Antibody Fv swaps against a bacterial J domain-containing protein

The target, a bacterial J domain-containing protein: MNHINRCYEILGLQPGVTLEQVKQAYRDLTMVWHPDRFSHNPRLQEKAQEELKKINEAYEVLKSSTFSASANTHSSSSASSTDERSDSQKTRQSNSY

The starting Fv, numbered sequentially along each chain: VH: QVQLLQGGAGLLKPSETLSLTCAVYGGSVSSFYWSWIRQPPGKGLEWIGEIYPFVSPDYNPSLESRISISVDTSKNQVFLRVRFVTAADTAVYFCSGSRLYEDPNHAFDIWGQGTMVTVSS VL: DIVMTQSPLSLPVTPGEPASISCRSSQSLLDSNGYNSLVWYLQKPGQAPHLLIYLASNRASGVPGRFSGSGSGTDFTLKISRVEVEDVGVYYCMQLFGISNTFGQGTKLEIK

In silico complex, binder last:
Amino acid sequence: MNHINRCYEILGLQPGVTLEQVKQAYRDLTMVWHPDRFSHNPRLQEKAQEELKKINEAYEVLKSSTFSASANTHSSSSASSTDERSDSQKTRQSNSY
Amino acid sequence: QVQLLQGGAGLLKPSETLSLTCAVYGGSVSSFYWSWIRQPPGKGLEWIGEIYPFVSPDYNPSLESRISISVDTSKNQVFLRVRFVTAADTAVYFCSGSRLYEDPNHAFDIWGQGTMVTVSS
Amino acid sequence: DIVMTQSPLSLPVTPGEPASISCRSSQSLLDSNGYNSLVWYLQKPGQAPHLLIYLASNRASGVPGRFSGSGSGTDFTLKISRVEVEDVGVYYCMQLFGISNTFGQGTKLEIK
């Protein structure tokens, strides 16, 4: 499983969704896992910090890779969605397009 | 409750670097995402860019090569730099923030007072 | 970039009468959860902007009930049911759907 596909999985996305969808998923997850929501429970706060790290890293990686793909051409937006990998794709298809 | 105080030099010569600060009081800089917005005299608002804590900034594509936005958690401050300024960069510059743990589709709900920046011709 | 187009750009009104401001985006602002990533600001003379409406139709805290937002996809409207003198200023829509956010050109509301 390559690092790119893992980043989509962390954000709950299928590979190849638009960068706008990536950002929207990121924003939603920052709300869910922000440590300030768990200040009353140190154990959950630590888990939230760990989840935020994963989410931040996933967004950073996808921003860089999708920028490179977009620089090729804006007309190929759907060409790489649902790339066939033999590993598990856990993200739902609901936001592939 | 949360308050923003803007600082930085307001008069520049062409080709200089604009450096602006936004100091955050009554809250942690890490609890918000931050934006810079500018407004040339008598004109509309222009989004410069934004930064989520611990993630690289997103920039207005027309300015991307000349700008940088950063957060310093130890100083509890947000920064904007604009390189190689020209008269076209003359504007009021605003910093603005929105809380990360609330609805992520909220716009910027905390604004600094604005800093007038003039680039001489 | 997503282009935001406001109309009218200048809006003279008589106090007590309604006002309506249109905002159109170059692409749909409807997110995967069914919400429109569009906000409205008011910038009163000499002030920083302040938030009026988020998610196209939700009033921000402290915003009077005479303000309402509506629309979906690419077409959005801000309405003021009865304009007050304190409502003068420049109204901006802004999209948060894209990677870069963009403002409309602004609509200057003034008393005639």

Every structure and binding effect here is a computed estimate, not a measured result.

1. Is heavy P53L + heavy P104S + light F97L likely to make the binder stickier than the template, initially the starting Fv? Result: No, it is predicted to be far less sticky. Light Phe97 rests against target Glu20 and Gln24, a surface leucine may cover poorly. The heavy prolines make little or no contact but may shape their loops. The mutant has no reliable placement, so its contacts are unknown. Only improvements carry forward, so the template stays.

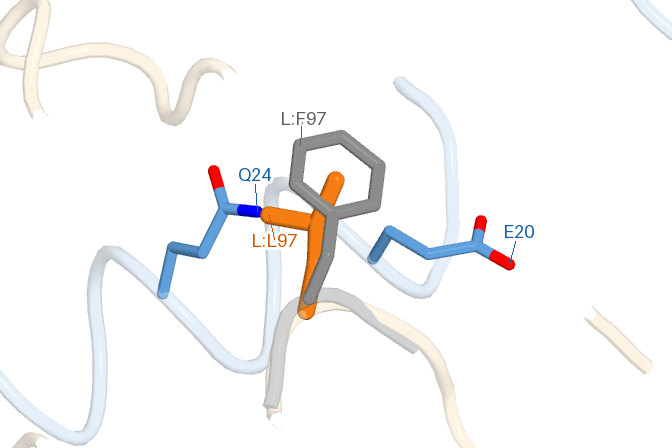
Light F97L overlaid on the template pose by target Glu20 and Gln24, with the old side chain gray, the new orange and target residues blue. The close-ups each come from a single predicted structure, whose polar contacts are dashed; the text counts only contacts that most of the models share.

2. How would binding shift with light D31W + light S32T + light L96E? Result: It is predicted to weaken sharply. Light Leu96 lies against target Arg27 and hydrogen-bonds to it through the backbone. Glutamate could in principle pair with arginine, but it sacrifices nonpolar packing, and no dependable pose emerges.

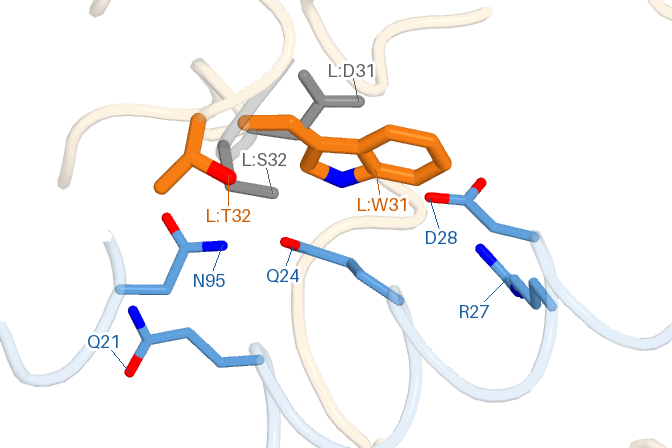
Light D31W + S32T overlaid near target Gln21, Gln24, Arg27 and Asp28.

3. Would heavy Y52F + heavy S56N + heavy P57A + heavy D58S strengthen the grip? Result: No, the modelled grip is much weaker. In the template, heavy Tyr52 hydrogen-bonds to target Arg27, heavy Ser56 to target Glu60 and Lys63, and heavy Asp58 forms salt bridges with target Lys23 and Lys63. Losing the tyrosine hydroxyl and the negative charge plausibly unravels this network.

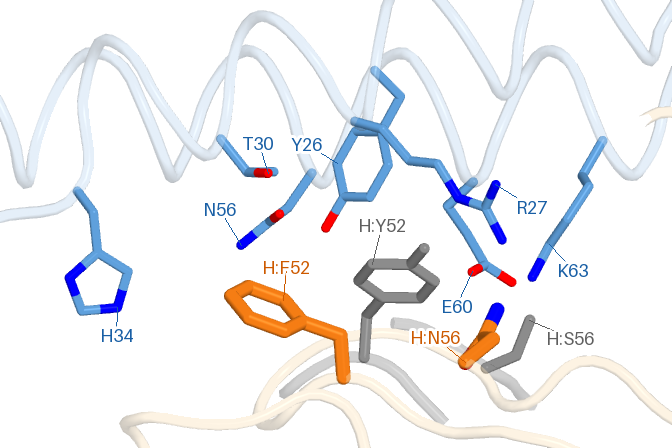
Heavy Y52F + S56N overlaid near target Tyr26, Arg27, Glu60 and Lys63.

4. Does heavy Y52L + heavy F54L + light G98S bind more tightly or more loosely than the template? Result: Far more loosely, by prediction. Heavy Tyr52 leans on target Tyr26 besides bonding to Arg27, and leucine supplies neither ring nor hydroxyl. The other two positions only graze the target but may contribute.

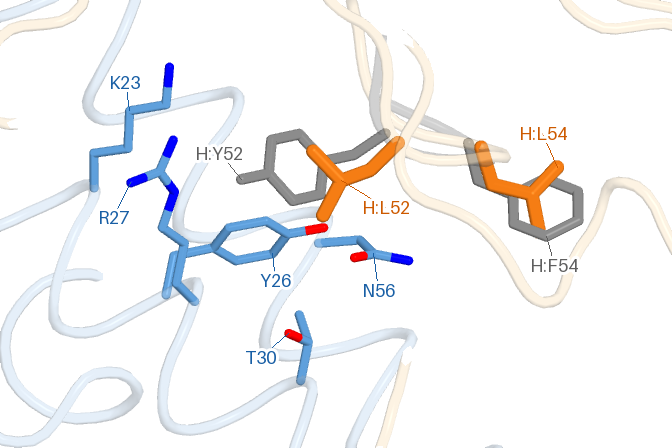
Heavy Y52L + F54L overlaid near target Tyr26, Arg27 and Asn56.

5. How does heavy Y33W + heavy D58T + heavy N105P + light D31I alter recognition? Result: Predicted recognition worsens greatly. Of these positions, only heavy Asp58 is firmly engaged, pairing with two target lysines and hydrogen-bonding to target Tyr59. Neutral threonine cannot form those salt bridges, a possible cause.

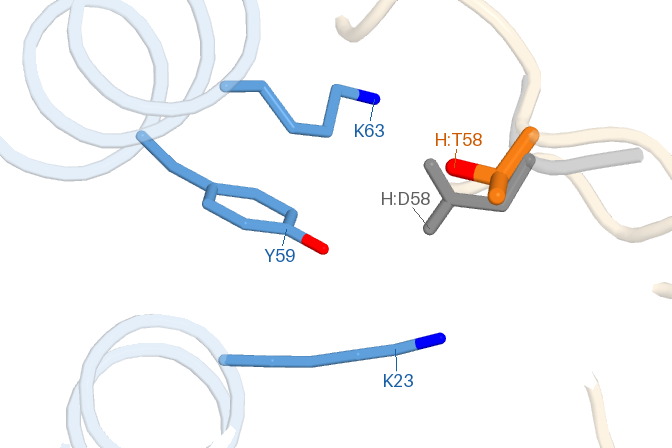
Heavy D58T overlaid near target Lys23, Tyr59 and Lys63.

6. Does heavy S31R + light L96S + light F97L + light G98E weaken or strengthen binding? Result: It greatly weakens predicted binding. The light-chain side chains covering target Glu20, Gln24 and Arg27 shrink, and the new glutamate may be repelled by target Glu20.

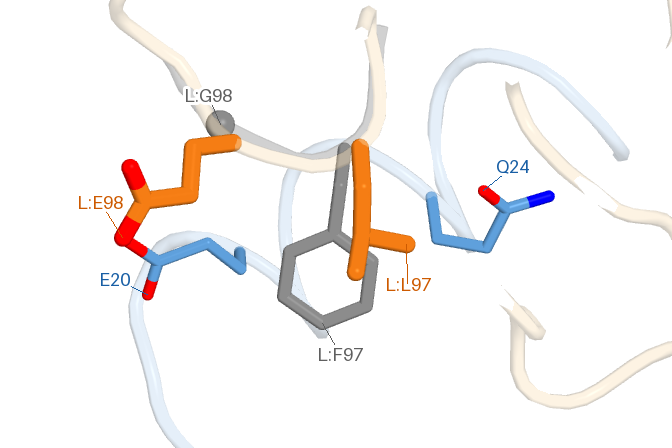
Light F97L + G98E with target Glu20 and Gln24.

7. Is heavy S31N + heavy S56E + heavy L100W + light G98R likely to make the binder stickier? Result: No, it is expected to be much less sticky. Heavy Ser56 holds target Glu60 and Lys63 by both backbone and side chain. Glutamate could repel target Glu60, while tryptophan and arginine may crowd the interface.

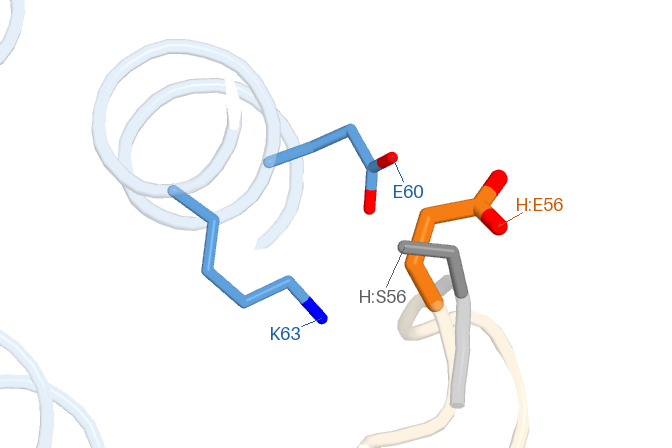
Heavy S56E overlaid near target Glu60 and Lys63.

8. How would binding shift with heavy D58R + heavy D103P + light G98Y + light I99F? Result: Computed binding falls steeply. Arginine puts a positive charge where heavy Asp58 meets two target lysines. Light Ile99 nestles against target Leu19, Glu20 and Lys23, where phenylalanine may be too bulky.

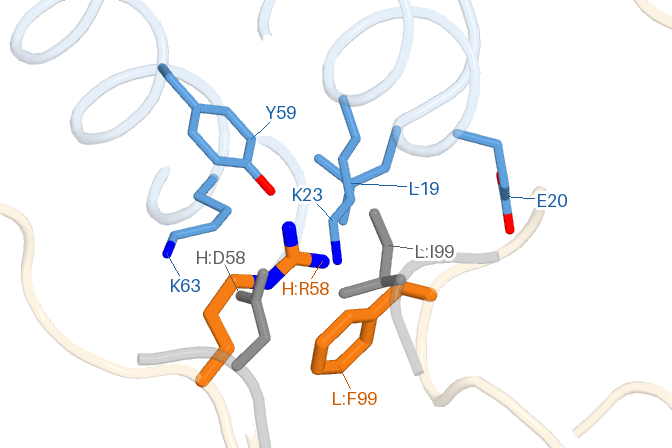
Heavy D58R + light I99F overlaid near target Leu19, Glu20, Lys23 and Lys63.

9. Would heavy S56N + heavy P57H + heavy L100R + light S32G strengthen the grip? Result: No, the predicted grip weakens. Asparagine may not reproduce the hydrogen bonds of heavy Ser56, and arginine adds charge where heavy Leu100 brushes target Thr30 and Met31. The contacts do not explain why this loss is milder than the preceding ones.

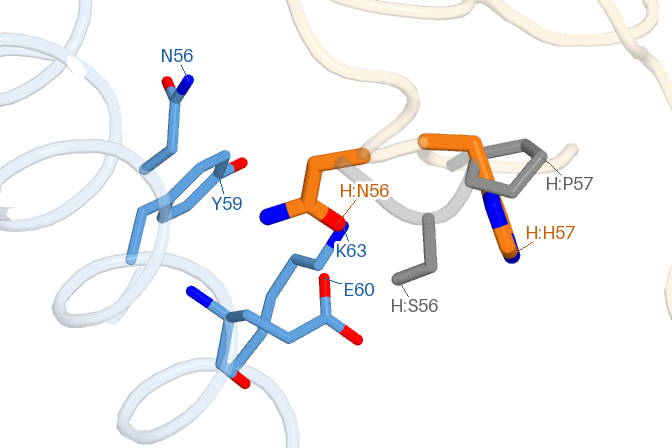
Heavy S56N + P57H overlaid near target Tyr59, Glu60 and Lys63.

10. Does heavy S31D + heavy P53G + heavy S56L + heavy N105K bind more tightly or more loosely? Result: Much more loosely, as modelled. Leucine lacks the hydroxyl that heavy Ser56 offers target Glu60 and Lys63, and trading proline for glycine may slacken the same loop.

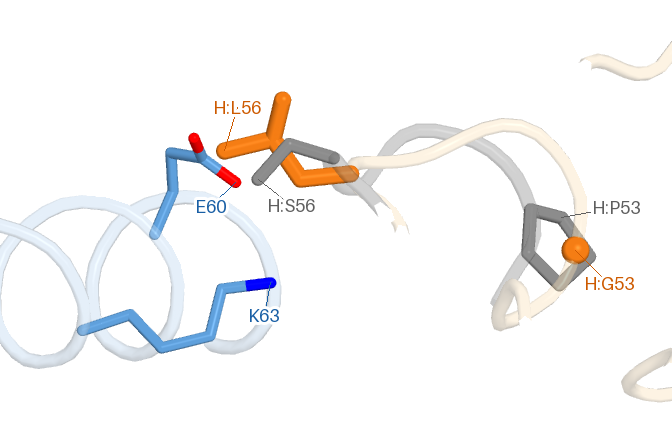
Heavy S56L + P53G overlaid near target Glu60 and Lys63.

11. How does heavy Y33F + heavy S56A + heavy D58Y + heavy E102S alter recognition? Result: Computed recognition is far worse. The side chains of heavy Ser56 and Asp58 both engage target Lys63, so removing hydroxyl and carboxylate together probably hurts. The other two positions have little or no contact to lose.

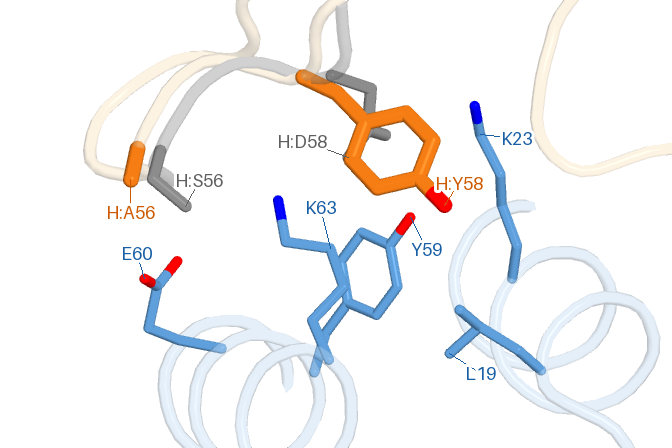
Heavy D58Y + S56A overlaid near target Lys23, Tyr59, Glu60 and Lys63.

12. Does heavy S31G + heavy E50D + heavy Y52R + light N33S weaken or strengthen binding? Result: It is predicted to weaken binding severely. Heavy Glu50 forms salt bridges with target Lys23 and Arg27. Aspartate may fall short of them, and arginine may repel them. Light Asn33's hydrogen bond to target Asp28 is also at risk.

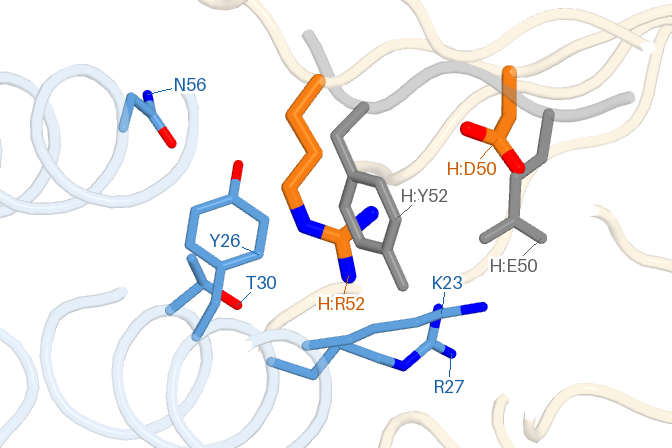
Heavy Y52R + E50D with target Lys23, Tyr26 and Arg27.

13. Is heavy Y33L + heavy P53S + light F97M likely to make the binder stickier? Result: No, far less sticky is the prediction. Flexible methionine may be a poor substitute for the flat ring of light Phe97 against target Glu20 and Gln24, though the heavy swaps could also disturb their loops.

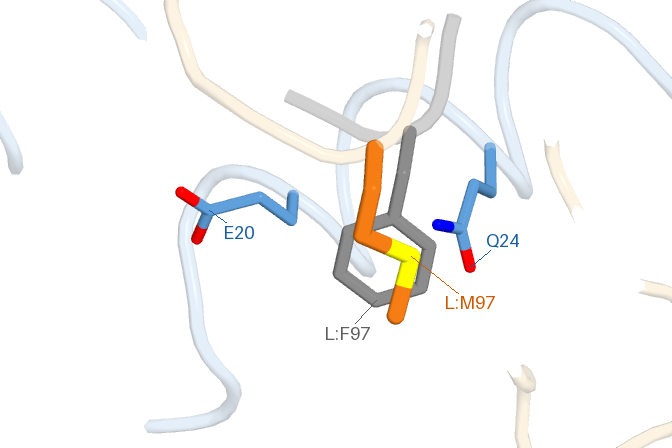
Light F97M overlaid near target Glu20 and Gln24.

14. How would binding shift with heavy S31E + heavy D58P + light S32D + light F97Y? Result: It is expected to weaken greatly. Tyrosine preserves the ring at light 97, whereas proline removes heavy Asp58's charge and constrains the backbone, making it the likelier, though unproven, cause.

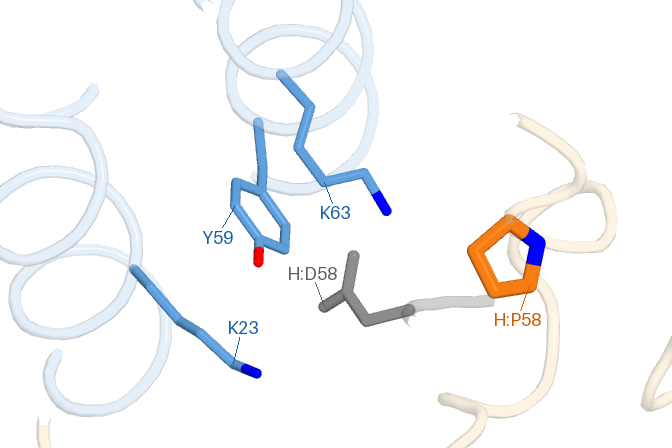
Heavy D58P overlaid near target Lys23, Tyr59 and Lys63.

15. Would heavy S30N + heavy Y101K + heavy E102V + heavy P104W strengthen the grip? Result: No, the modelled grip weakens. Heavy Tyr101, the only well-engaged residue here, lies against target His34, Asp36 and Arg37. Lysine lacks its broad face and may be repelled by that arginine.

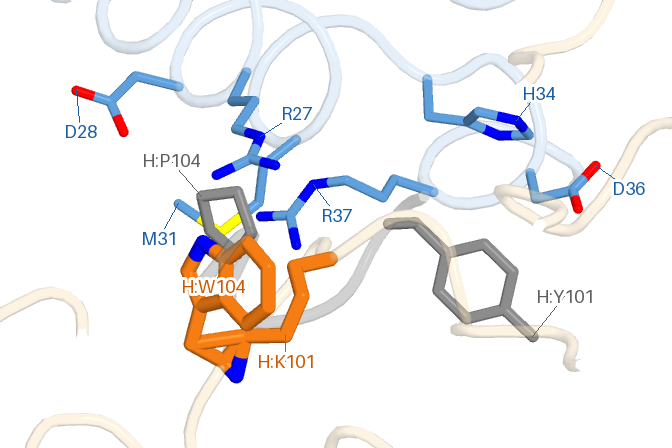
Heavy Y101K + P104W overlaid near target Met31, His34, Asp36 and Arg37.

16. Does heavy D58E + heavy Y101R + light I99L bind more tightly or more loosely? Result: Far more loosely, by prediction. Arginine replaces the ring beside target Arg37, while the two conservative swaps may spoil the fit around target Lys23. Like every mutant so far, this one cannot be placed reliably, and the starting Fv remains the template.

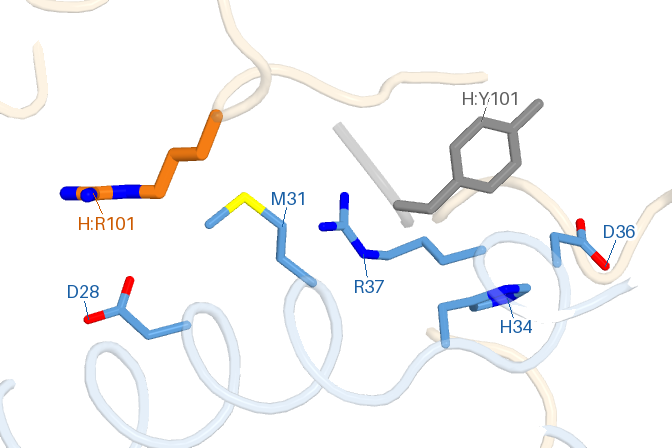
Heavy Y101R overlaid near target His34, Asp36 and Arg37.

17. How does heavy F54Y + heavy S98L + heavy H106Y alter recognition? Result: Predicted recognition improves, and this mutant becomes the template. Heavy 54, which skimmed target Asn56, now meets Asn95 and Tyr97 at the target's C-terminus. Heavy 98 and 106 previously made no lasting contact. Now heavy Leu98 grazes target Met31, while heavy Tyr106 presses on it and hydrogen-bonds to target Asp28, plausibly through its longer reach. The pose shifts: heavy Tyr33 settles against target Tyr26 and Arg27, and heavy Ser30 gains a backbone hydrogen bond to target His34. Target Arg27 loses its hydrogen bond with heavy Tyr52 and its packing with light Leu96. No single swap can be credited.

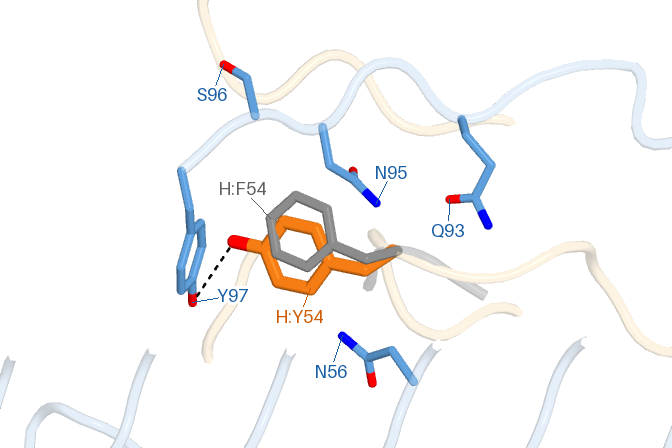
Heavy F54Y near target Asn56, Asn95 and Tyr97, with the old binder laid onto the new pose.

18. Does heavy P53S + light S32R + light S37L + light F97Y weaken or strengthen binding? Result: It strengthens predicted binding, and all four swaps join the template. Light Ser32 only brushed target Gln24, whereas the longer arginine lies against target Gln21 and hydrogen-bonds to it. Light Leu37 adds packing with target Gln24, and light Tyr97 retains phenylalanine's contacts. Heavy 53 stays unengaged. The hydrogen bond to target His34 passes from heavy Ser30 to Ser31, and heavy Leu100 settles against target Thr30. The added contacts may explain the gain. Heavy P53S and light F97Y also appear in losing mutants, so a combination's outcome does not settle each swap's worth.

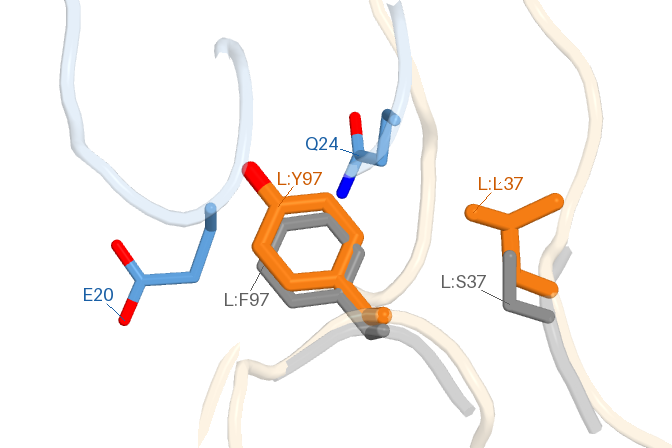
Light F97Y + S37L with target Glu20 and Gln24.

The best design overall combines the swaps of mutants 17 and 18: VH: QVQLLQGGAGLLKPSETLSLTCAVYGGSVSSFYWSWIRQPPGKGLEWIGEIYSYVSPDYNPSLESRISISVDTSKNQVFLRVRFVTAADTAVYFCSGLRLYEDPNYAFDIWGQGTMVTVSS VL: DIVMTQSPLSLPVTPGEPASISCRSSQSLLDRNGYNLLVWYLQKPGQAPHLLIYLASNRASGVPGRFSGSGSGTDFTLKISRVEVEDVGVYYCMQLYGISNTFGQGTKLEIK

It is predicted to bind far better than the starting Fv, with moderate confidence in the modelled interface.

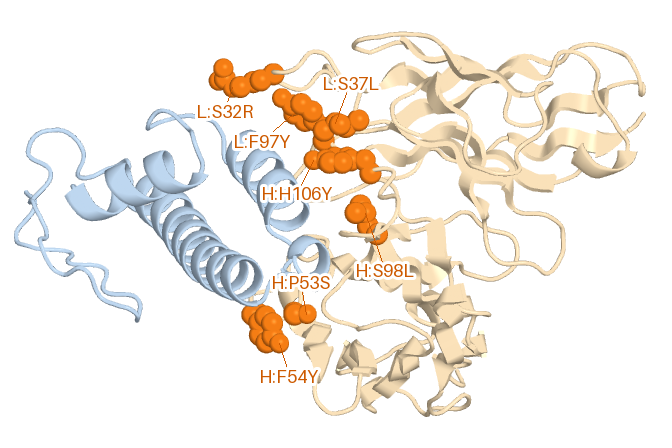
The final complex, target pale blue and binder pale orange, with side chains that differ from the start as orange spheres.

Against this target, the predictions favor an acidic core: heavy Glu50 facing target Lys23 and Arg27, and heavy Asp58 facing target Lys23 and Lys63. Beside it, small, polar heavy Ser56 bonds to target Glu60 and Lys63.

Around that core they favor tyrosines: heavy 33 and 52 on target Tyr26 and Thr30, heavy 101 on target His34, Asp36 and Arg37, heavy 106 on target Arg27, Asp28 and Met31, and light 97, where phenylalanine makes the same contacts, on target Glu20 and Gln24. Aliphatic heavy Val55 and Leu100 and light Leu37 and Ile99 fill out the packing, while long, polar light Arg32 reaches target Gln21.

The predictions disfavor mutants that remove, reverse or resize the core acids, replace heavy Tyr52, Ser56 or Tyr101 or light Leu96 or Ile99, or drop the ring at light 97, although none of these swaps is tested alone. They favor preserving the established interface and adding contacts from positions that scarcely reach the target.